Substitutions in an antibody Fv against an acyl carrier protein

The starting design is an antibody Fv that sits against the acyl carrier protein of Candidatus Binatus sp.

Target: MTNEAILEKVRSIVAEVSEVEVARVTLESSPTNLEEWDSLAQVNIVLSLEQEFGHQFSPEQIERMVSVEKILEVLTERPA

Starting design: VH: EVQLQQSGAELVKPGASVKISCKASGYTFTSYNMNWVKQSRGKSLEWIGYINPANGNTNYNQRFKGKATLTVDKSSSTAYIQLNSLTSEDSAVYYCARVLEEFNFALAYWGQGTSVTVSS VL: DIVMTQTTSSLSASLGDRVTISCRASQDVYGDLNWYQQKPDGTVKLLLYYGDELFSGVPSRFSGSGSGTDYSLTISNLEPEDIATYYCQQSFYLPRTFGGGTKLEIK

In silico complex, binder last:
């Protein structure tokens, strides 16, 4: 996926899991500024990302997934 | 060089099962998802699903849930598809295919295909 | 499921011609669109990914264009080895889905 496609996929997952319109989900969206992104939503967002991307994230990667922008950083960094 | 070598053609009776192998070489088997694709005679390609060889996790096209089972053997770098309760509709060529990169899901490397014929 | 439509199922052209094969998705696939070549012997190869990126070893006479729901593959200067069936495929959504294919024959 291109970086643009990854962003759209992440926005779609966050919106679907949090039950909000995708238009409300931006790069800055996080549990601290999107009320519907609660602790249950966070767990389900990570699981949906793992299924969508076919990859199991490490605990360190999951801890960094604290906003749409941070999720993109995890997904776009190249492994060594 | 990346190579995917599939097992030979299968001629089977209705109601039987078949297991097709896909042996990978030339790369780290556990680093890339393995996909399976079906092609019935004269028809288009149909995505069956993928398996993550590192942990065995799968994702199936709903059309193939209950029909296909994807597994891997890490020690032999081999992926498998098992097809159950075969009917004439399962007669097709089955391909394994590896993704281009971890998050680039284009199917960059393909096996030669395995023909399955279900005779009535 | 995302339906990928290739309205032209069969195409006939002469050596040296330029041909364009169309593909339409039932909804936006955000450029996550791949093209495959299947030779008559059943061999399948990736040609293009991300709509217009050439896969390693693919001749530059193959090119892609499009965005959103509408994509195309162009083959310039047709050669005999281009006799094949061409499939588009979206990889943005699960399940991944293919077009019906366009069979290219050279007169």
């Amino acid at each position: 996926m291109t970086n643009e496609a990854i962003l759209e996929k992440v926005r779609s997952i966050v919106a679907e899991v949090s039950e909000v319109e995708v238009a409300r989900v931006t790069l800055e969206s996080s549990p601290t500024n999107l009320e519907e992104w609660d602790s249950l939503a966070q767990v389900n967002i990570v699981l949906s990302l793992e299924q969508e991307f076919g990859h199991q994230f490490s605990p360190e990667q999951i801890e960094r997934m604290v906003s749409v922008e941070k999720i993109l950083e995890v997904l776009t960094e190249r492994p060594a | 060089e990346v190579q995917l070598q599939q097992s030979g053609a299968e001629l089977v009776k209705p109601g039987a099962s078949v297991k097709i192998s896909c042996k990978a070489s030339g790369y780290t088997f556990t680093s890339y998802n393995m996909n399976w694709v079906k092609q019935s005679r004269g028809k288009s390609l149909e995505w069956i699903g993928y398996i993550n060889p590192a942990n065995g996790n799968t994702n199936y096209n709903q059309r193939f849930k209950g029909k296909a089972t994807l597994t891997v053997d890490k020690s032999s770098s081999t992926a498998y598809i098992q097809l159950n309760s075969l009917t004439s509709e399962d007669s097709a060529v089955y391909y394994c295919a590896r993704v281009l990169e971890e998050f680039n899901f284009a199917l960059a490397y393909w096996g030669q295909g395995t023909s399955v014929t279900v005779s009535s | 499921d995302i339906v990928m439509t290739q309205t032209t199922s069969s195409l006939s052209a002469s050596l040296g011609d330029r041909v364009t094969i169309s593909c339409r998705a039932s909804q936006d696939v955000y450029g996550d669109l791949n093209w495959y070549q299947q030779k008559p012997d059943g061999t399948v190869k990736l040609l293009l990914y991300y709509g217009d990126e050439l896969f390693s070893g693919v001749p530059s006479r193959f090119s892609g264009s499009g965005s959103g729901t509408d994509y195309s593959l162009t083959i310039s200067n047709l050669e005999p080895e281009d006799i094949a069936t061409y499939y588009c495929q979206q990889s943005f959504y699960l399940p991944r889905t293919f077009g019906g294919g366009t069979k290219l024959e050279i007169k």

All structures and binding changes here are predicted computationally, and none is confirmed by measurement. Numbering runs sequentially along each chain. Antibody residues are marked heavy or light, and unmarked residues belong to the target.

The heavy chain's first two binding loops hydrogen-bond along the stretch from Gln51 to Gln56, while its third loop, CDR-H3, reaches Met1, Phe53, His55 and Leu75. The light chain covers the N-terminal region through Lys9 and also touches Glu52. This design is the first lead.

1. Heavy Phe103Leu replaces a ring that rests on Phe53, His55 and Leu75, in a residue whose backbone hydrogen-bonds to that of Met1. The variant's predicted grip on the target loosens sharply. No reliable binding arrangement emerges, suggesting that this design depends on the ring's broad hydrophobic surface.

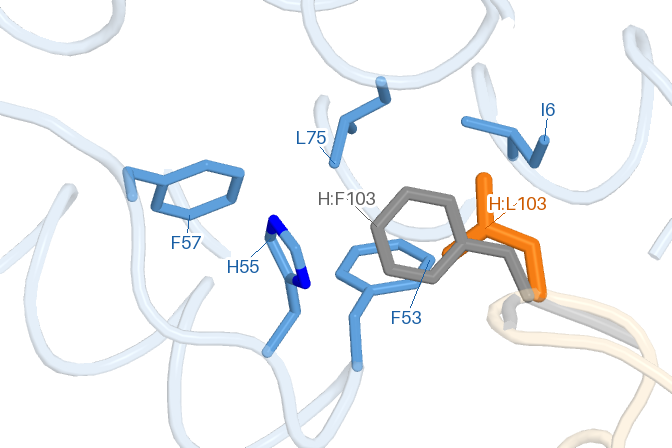
Heavy Phe103Leu near Phe53, His55 and Leu75, with the old side chain gray, the new one orange and target residues blue. Only one of the repeated predictions is pictured each time, with dashes for its possible hydrogen bonds; some don't hold up in repeat predictions, and the text doesn't count them.

2. Light Val29Ile enlarges a CDR-L1 residue with no lasting target contact. Predicted association is strongly disfavored relative to the current lead. The complex becomes uncertain, and the contacts do not explain why.

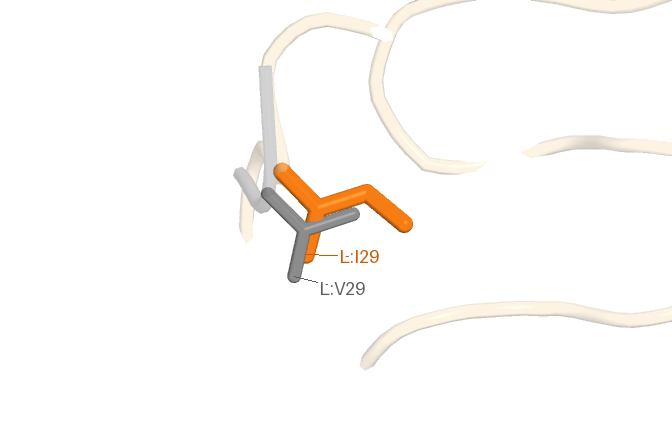
Light Val29Ile, with no target residue close enough to draw.

3. Heavy Asn33Glu comes with light Tyr30Phe/Tyr93Phe/Leu94Asp. Heavy Asn33 hydrogen-bonds to the Gly54 backbone; light Tyr30 lies on Ala5 and Glu8, light Tyr93 grazes Lys9, and light Leu94 meets Glu52. In the model, the set seems to disfavor complex formation. The antibody docks differently, with heavy Glu33 at Met1, light Phe30 at Leu27 and Arg78, light Phe93 at Glu4 and light Asp94 at Thr2. The two new acids may suit the original site near Glu52 poorly.

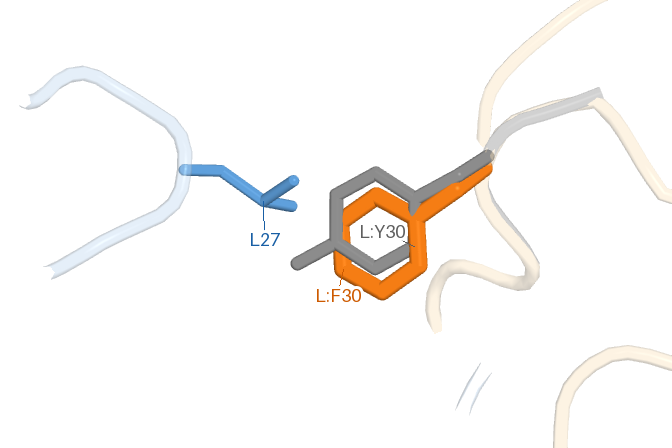
Light Tyr30Phe near Leu27, with the old binder laid onto the new pose.

4. Heavy Glu102Arg reverses the charge of a residue that hydrogen-bonds to His55. Swap it in and the Fv ends up a much weaker predicted binder. No dependable placement is found, perhaps because arginine gives up that bond without settling against another partner in this loop.

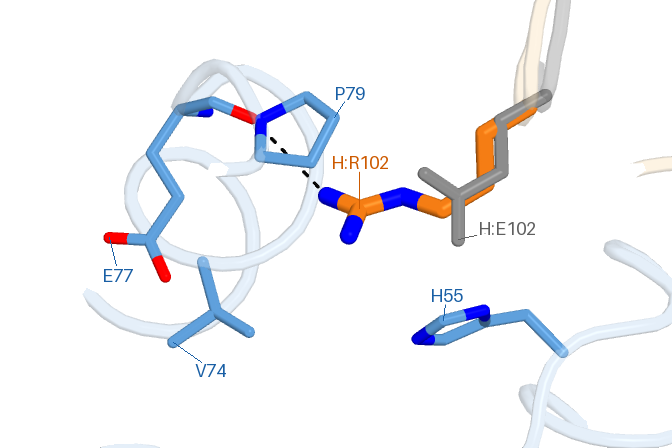
Heavy Glu102Arg near His55, Val74, Glu77 and Pro79.

5. Heavy Asn33Leu/Glu102Arg/Phe103Leu comes with light Tyr93Met. The old heavy residues contact Gly54, His55 and the Met1/Phe53/His55/Leu75 patch, respectively, while light Tyr93 grazes Lys9. The predicted grip tightens, and this variant becomes the current lead. Heavy Leu33 rests on Gly54, heavy Arg102 hydrogen-bonds to the Leu75 and Glu77 backbones and lies against Pro79, and heavy Leu103 nestles among Ile6, Phe53 and Thr76. Light Met93 only brushes Ser12 and Glu52. Lys9 gains a salt bridge to light Asp32 and a hydrogen bond to the light Ser91 backbone, while some Met1 contacts disappear. Two of these substitutions fared badly alone, so the gain probably comes from a cooperative reseating of the interface.

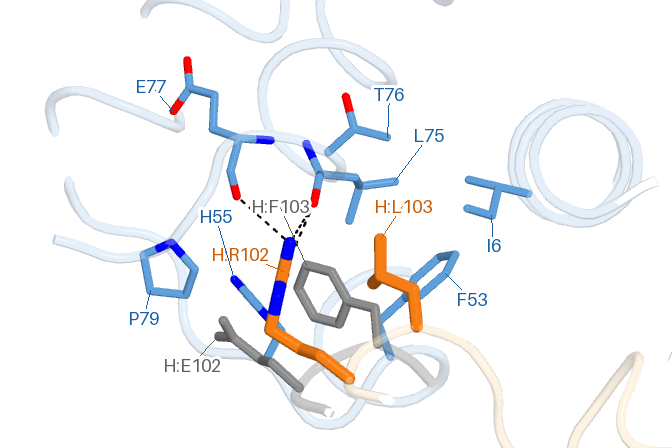
Heavy Phe103Leu and Glu102Arg near Ile6, Phe53, Leu75, Thr76, Glu77 and Pro79.

6. Heavy Arg102Asp joins light Asp32Glu/Phe55Gln/Phe92Leu. Heavy Arg102 holds the Leu75 to Pro79 stretch, light Asp32 pairs with Lys9, light Phe55 has no regular partner, and light Phe92 covers Glu8, Lys9 and Ser12. Computed association is heavily disfavored against the current lead. Heavy Asp102 bonds to His55, light Glu32 moves to Met1 and Ala5, and light Gln55 stays unengaged. Light Leu92 touches Ala5 and bonds to Lys9 through its backbone. Losing both the arginine's bonds and the salt bridge plausibly accounts for the drop.

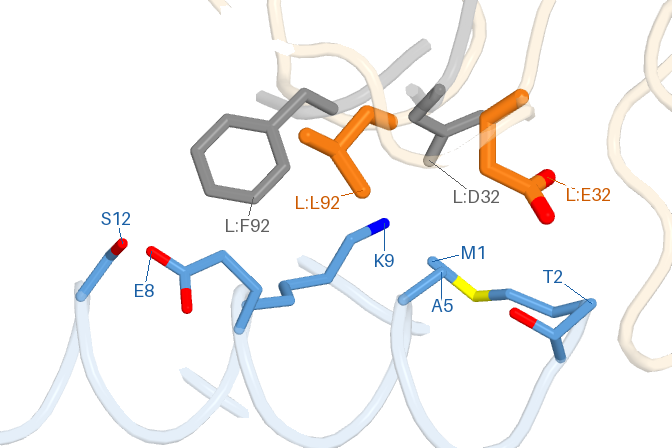
Light Phe92Leu and Asp32Glu near Met1, Ala5, Glu8, Lys9 and Ser12.

7. Heavy Tyr50Ser/Leu103Phe joins light Tyr50Ile/Leu94Gln. Heavy Tyr50 engages Gln51 and Gly54, and heavy Leu103 touches Ile6, Phe53 and Thr76. Light Tyr50 covers Met1, Thr2 and Ala5, and light Leu94 meets Gln51. Relative to the current lead, the set is predicted to disfavor complex formation strongly. The antibody shifts, and heavy Phe103 resumes its starting contacts. Heavy Ser50 loses touch, light Ile50 keeps only Thr2, and light Gln94 skims Gln51 and Glu52. Removing two tyrosine rings may cost packing, and the Lys9 salt bridge is lost too.

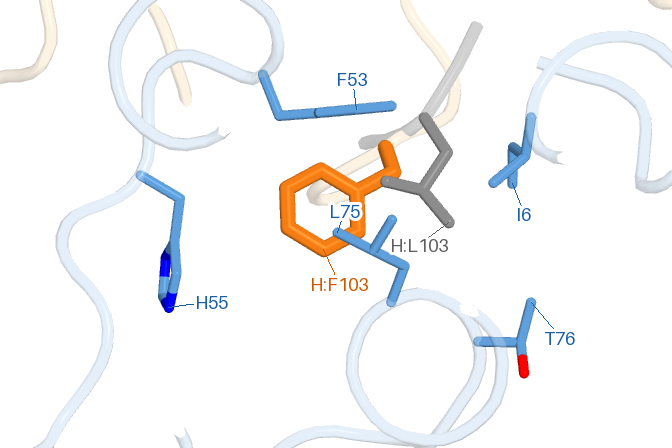
Heavy Leu103Phe near Ile6, Phe53, His55, Leu75 and Thr76.

8. Heavy Glu101Gly removes a CDR-H3 side chain with no consistent target contact. Swap it in and the Fv ends up a stronger predicted binder, so it becomes the current lead. The glycine makes no steady contact either, but light Leu94 now reaches Glu52. The effect looks indirect: glycine may let the loop bend more easily, or shedding a negative charge may help against this acidic target.

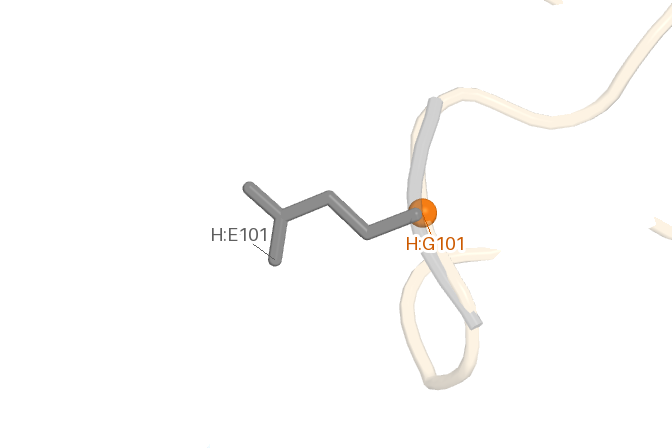
Heavy Glu101Gly, with no target residue close enough to draw.

9. Heavy Tyr50His/Asn57Leu joins light Tyr50His/Phe92Gly. Heavy Tyr50 engages Gln51 and Gly54, heavy Asn57 brushes Gln56, light Tyr50 touches Thr2, and light Phe92 covers Glu8 and Lys9. The modelled grip loosens greatly. No convincing complex forms, possibly because three aromatic contacts shrink or vanish at once.

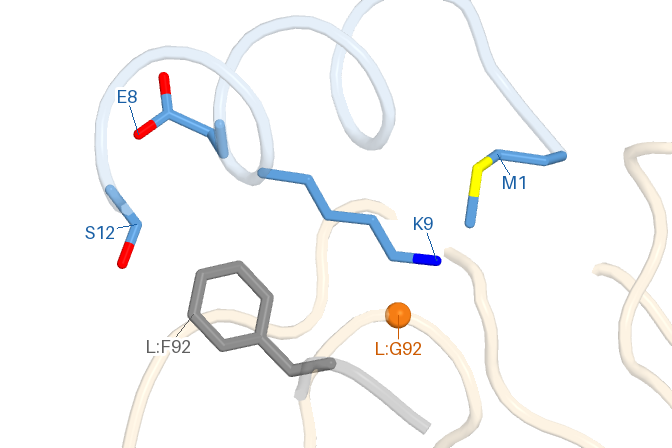
Light Phe92Gly near Met1, Glu8, Lys9 and Ser12.

10. Heavy Asn57Glu/Arg102Lys joins light Phe92Arg/Leu94Glu. Heavy Asn57 brushes Gln56, heavy Arg102 holds Leu75, Glu77 and Pro79, light Phe92 covers Glu8 and Lys9, and light Leu94 lies on Gln51 and Glu52. Predicted association falls far below that of the current lead, with no trustworthy docking. Lysine lacks arginine's broad hydrogen-bonding group, and the new light-chain charges could face like charges on Lys9 and Glu52, but these effects cannot be separated here.

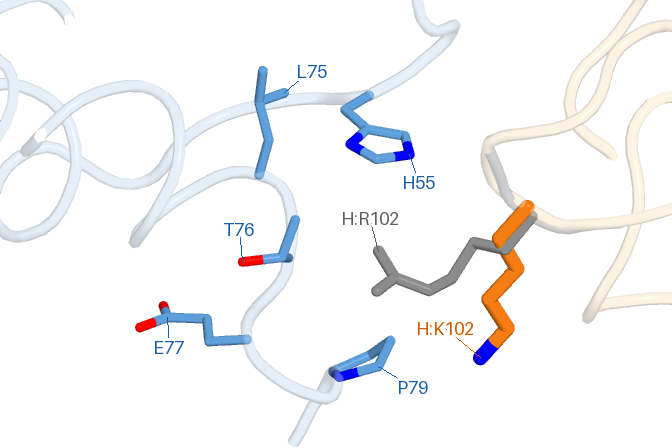
Heavy Arg102Lys near Leu75, Glu77 and Pro79, with the variant laid onto the earlier design's pose.

11. Light Phe92Gln puts a polar amide in place of the ring over Glu8 and Lys9. In the model, this seems to disfavor complex formation severely, leaving the binding mode unresolved. The ring probably supplies a broad face for the carbon stems of those charged side chains, which smaller or more polar residues would struggle to match.

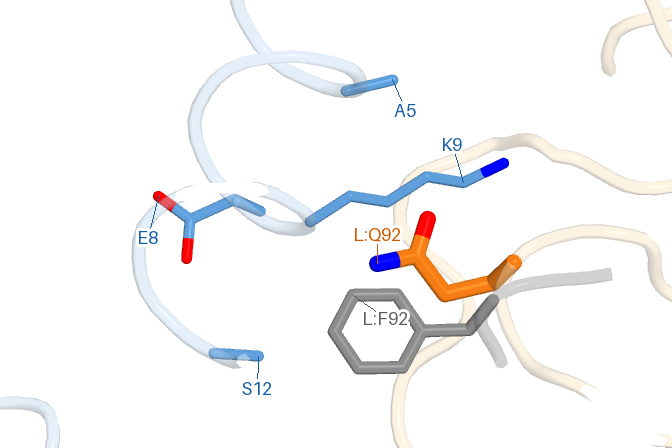
Light Phe92Gln near Ala5, Glu8, Lys9 and Ser12.

12. Heavy Leu33Phe/Asn104Ser joins light Ser91Asp/Leu94Phe. Heavy Leu33 rests on Gly54, heavy Asn104 has no stable partner, the light Ser91 backbone bonds to Lys9, and light Leu94 touches Gln51 and Glu52. Swap these in and the Fv is expected to bind far more weakly. It finds no clear seat on the target. The two added rings may crowd the Gln51 to Gly54 stretch, though neither is tested alone.

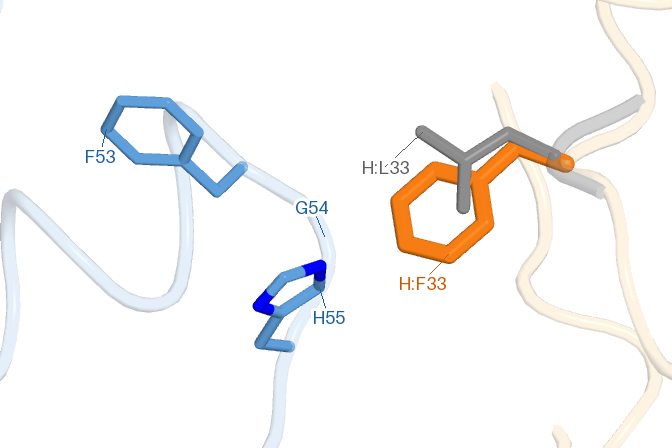
Heavy Leu33Phe near Phe53, Gly54 and His55, with the variant laid onto the earlier design's pose.

13. Heavy Asn59Pro replaces an amide that hydrogen-bonds to Gln51. The predicted grip loosens. Proline still touches Gln51 but cannot make that bond, and light Leu94 loses Glu52. The missing bond is a likely cause, perhaps along with proline's constraint on the backbone.

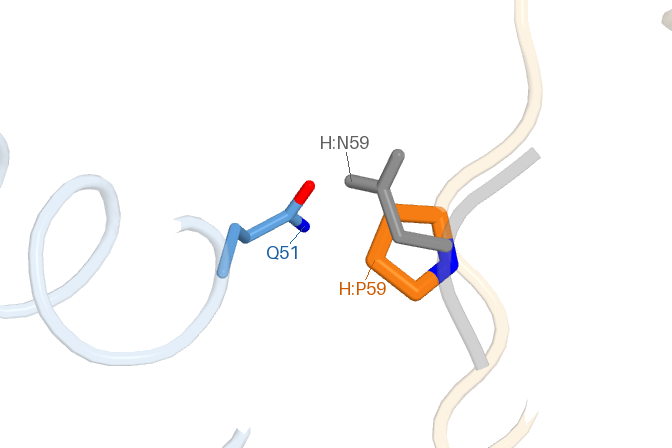
Heavy Asn59Pro near Gln51.

14. Heavy Leu103Ile moves the branch point of the side chain lying among Ile6, Phe53 and Thr76. Computed association is disfavored relative to the current lead. Isoleucine keeps Phe53 and Thr76 but misses Ile6, and a new bond from the heavy Arg102 backbone to His55 does not make up the difference. In this arrangement, shape apparently matters as well as hydrophobicity.

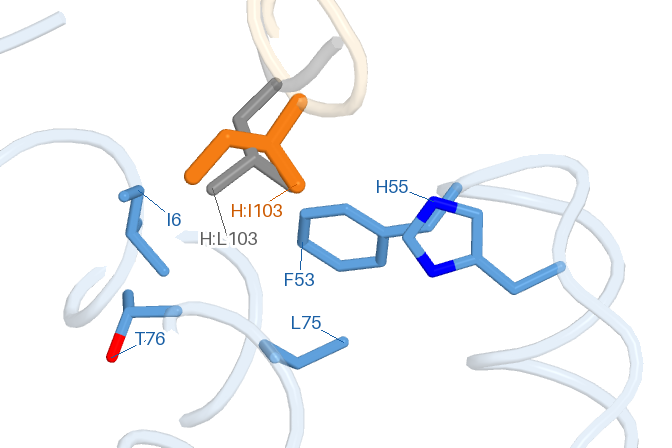
Heavy Leu103Ile near Ile6, Phe53 and Thr76.

15. Light Val29Ile is tried on the current lead, where the valine again has no lasting contact. It seems to leave predicted complex formation about unchanged, and the lead is kept. Isoleucine also stays clear of the target, while heavy Asn55 loses its bond to Gln56. The contrast with trial 2 shows that a substitution's effect can depend on its background.

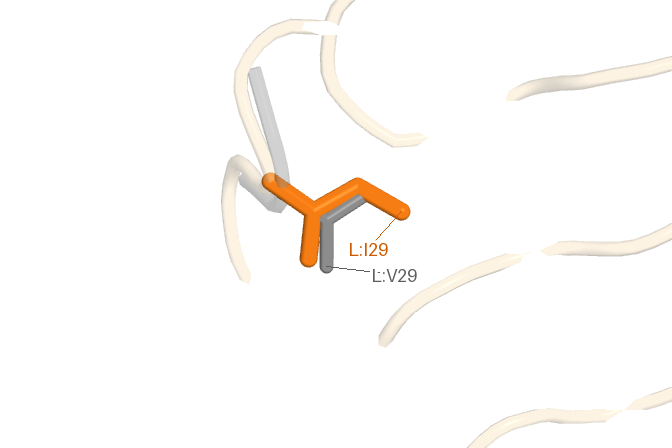
Light Val29Ile, with no target residue near enough to show.

16. Light Leu94Glu puts an acid where leucine lies against Gln51 and Glu52. Swap it in and the Fv ends up a far weaker predicted binder. The glutamate scarcely reaches Glu52, and the heavy chain loses its Tyr50 contact with Gly54 and its Asn55 and Asn59 hydrogen bonds. New contacts appear at Met1, Thr2 and Ala5. Lost packing and repulsion from Glu52 probably unsettle this side of the interface.

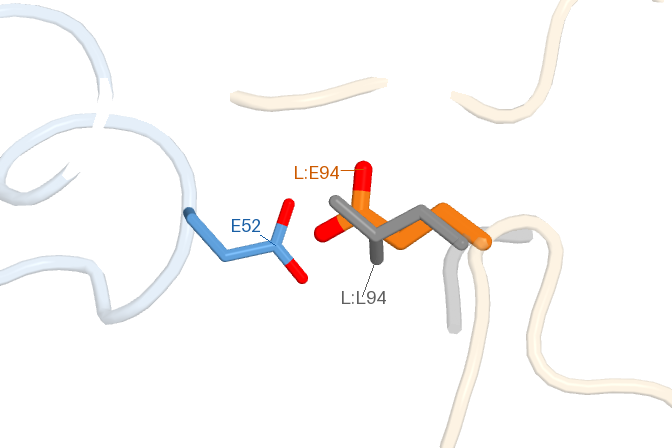
Light Leu94Glu near Glu52, with the old binder laid onto the new pose.

The best design is the lead from trial 8, carrying heavy Asn33Leu/Glu101Gly/Glu102Arg/Phe103Leu and light Tyr93Met. It is predicted to bind far better than the start, through a confidently modelled interface.

Final design: VH: EVQLQQSGAELVKPGASVKISCKASGYTFTSYLMNWVKQSRGKSLEWIGYINPANGNTNYNQRFKGKATLTVDKSSSTAYIQLNSLTSEDSAVYYCARVLGRLNFALAYWGQGTSVTVSS VL: DIVMTQTTSSLSASLGDRVTISCRASQDVYGDLNWYQQKPDGTVKLLLYYGDELFSGVPSRFSGSGSGTDYSLTISNLEPEDIATYYCQQSFMLPRTFGGGTKLEIK

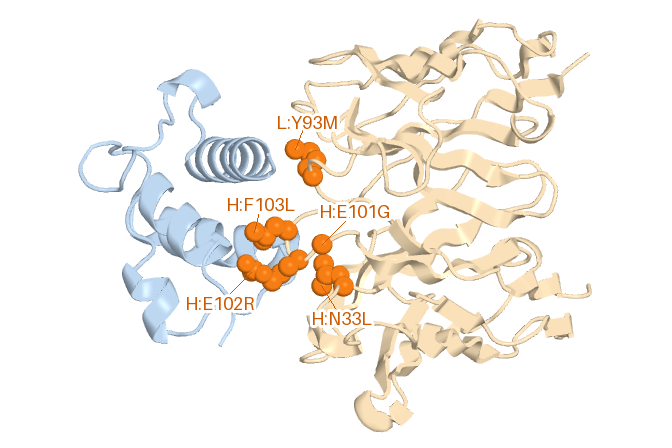
The final complex, with the target pale blue, the binder pale orange and side chains that differ from the start as orange spheres.

The predictions favor a CDR-H3 with glycine at heavy 101, arginine at heavy 102 bonding to the Leu75 and Glu77 backbones, and leucine at heavy 103 reaching Ile6, Phe53 and Thr76. The latter two succeed only as part of a set that includes heavy Leu33 and light Met93. Around Lys9, the favored design offers an aromatic ring at light 92, an aspartate at light 32 and the backbone of light Ser91. Along Gln51 to Gln56, it supplies hydrogen bonds from heavy Tyr50, Asn52, Asn55 and Asn59, leucine packing from heavy 33 and light 94, and a salt bridge from light Arg96 to Glu52.

The clearest things to avoid, by these predictions, are an acid at light 94, a polar replacement for light Phe92, proline at heavy 59 and isoleucine at heavy 103.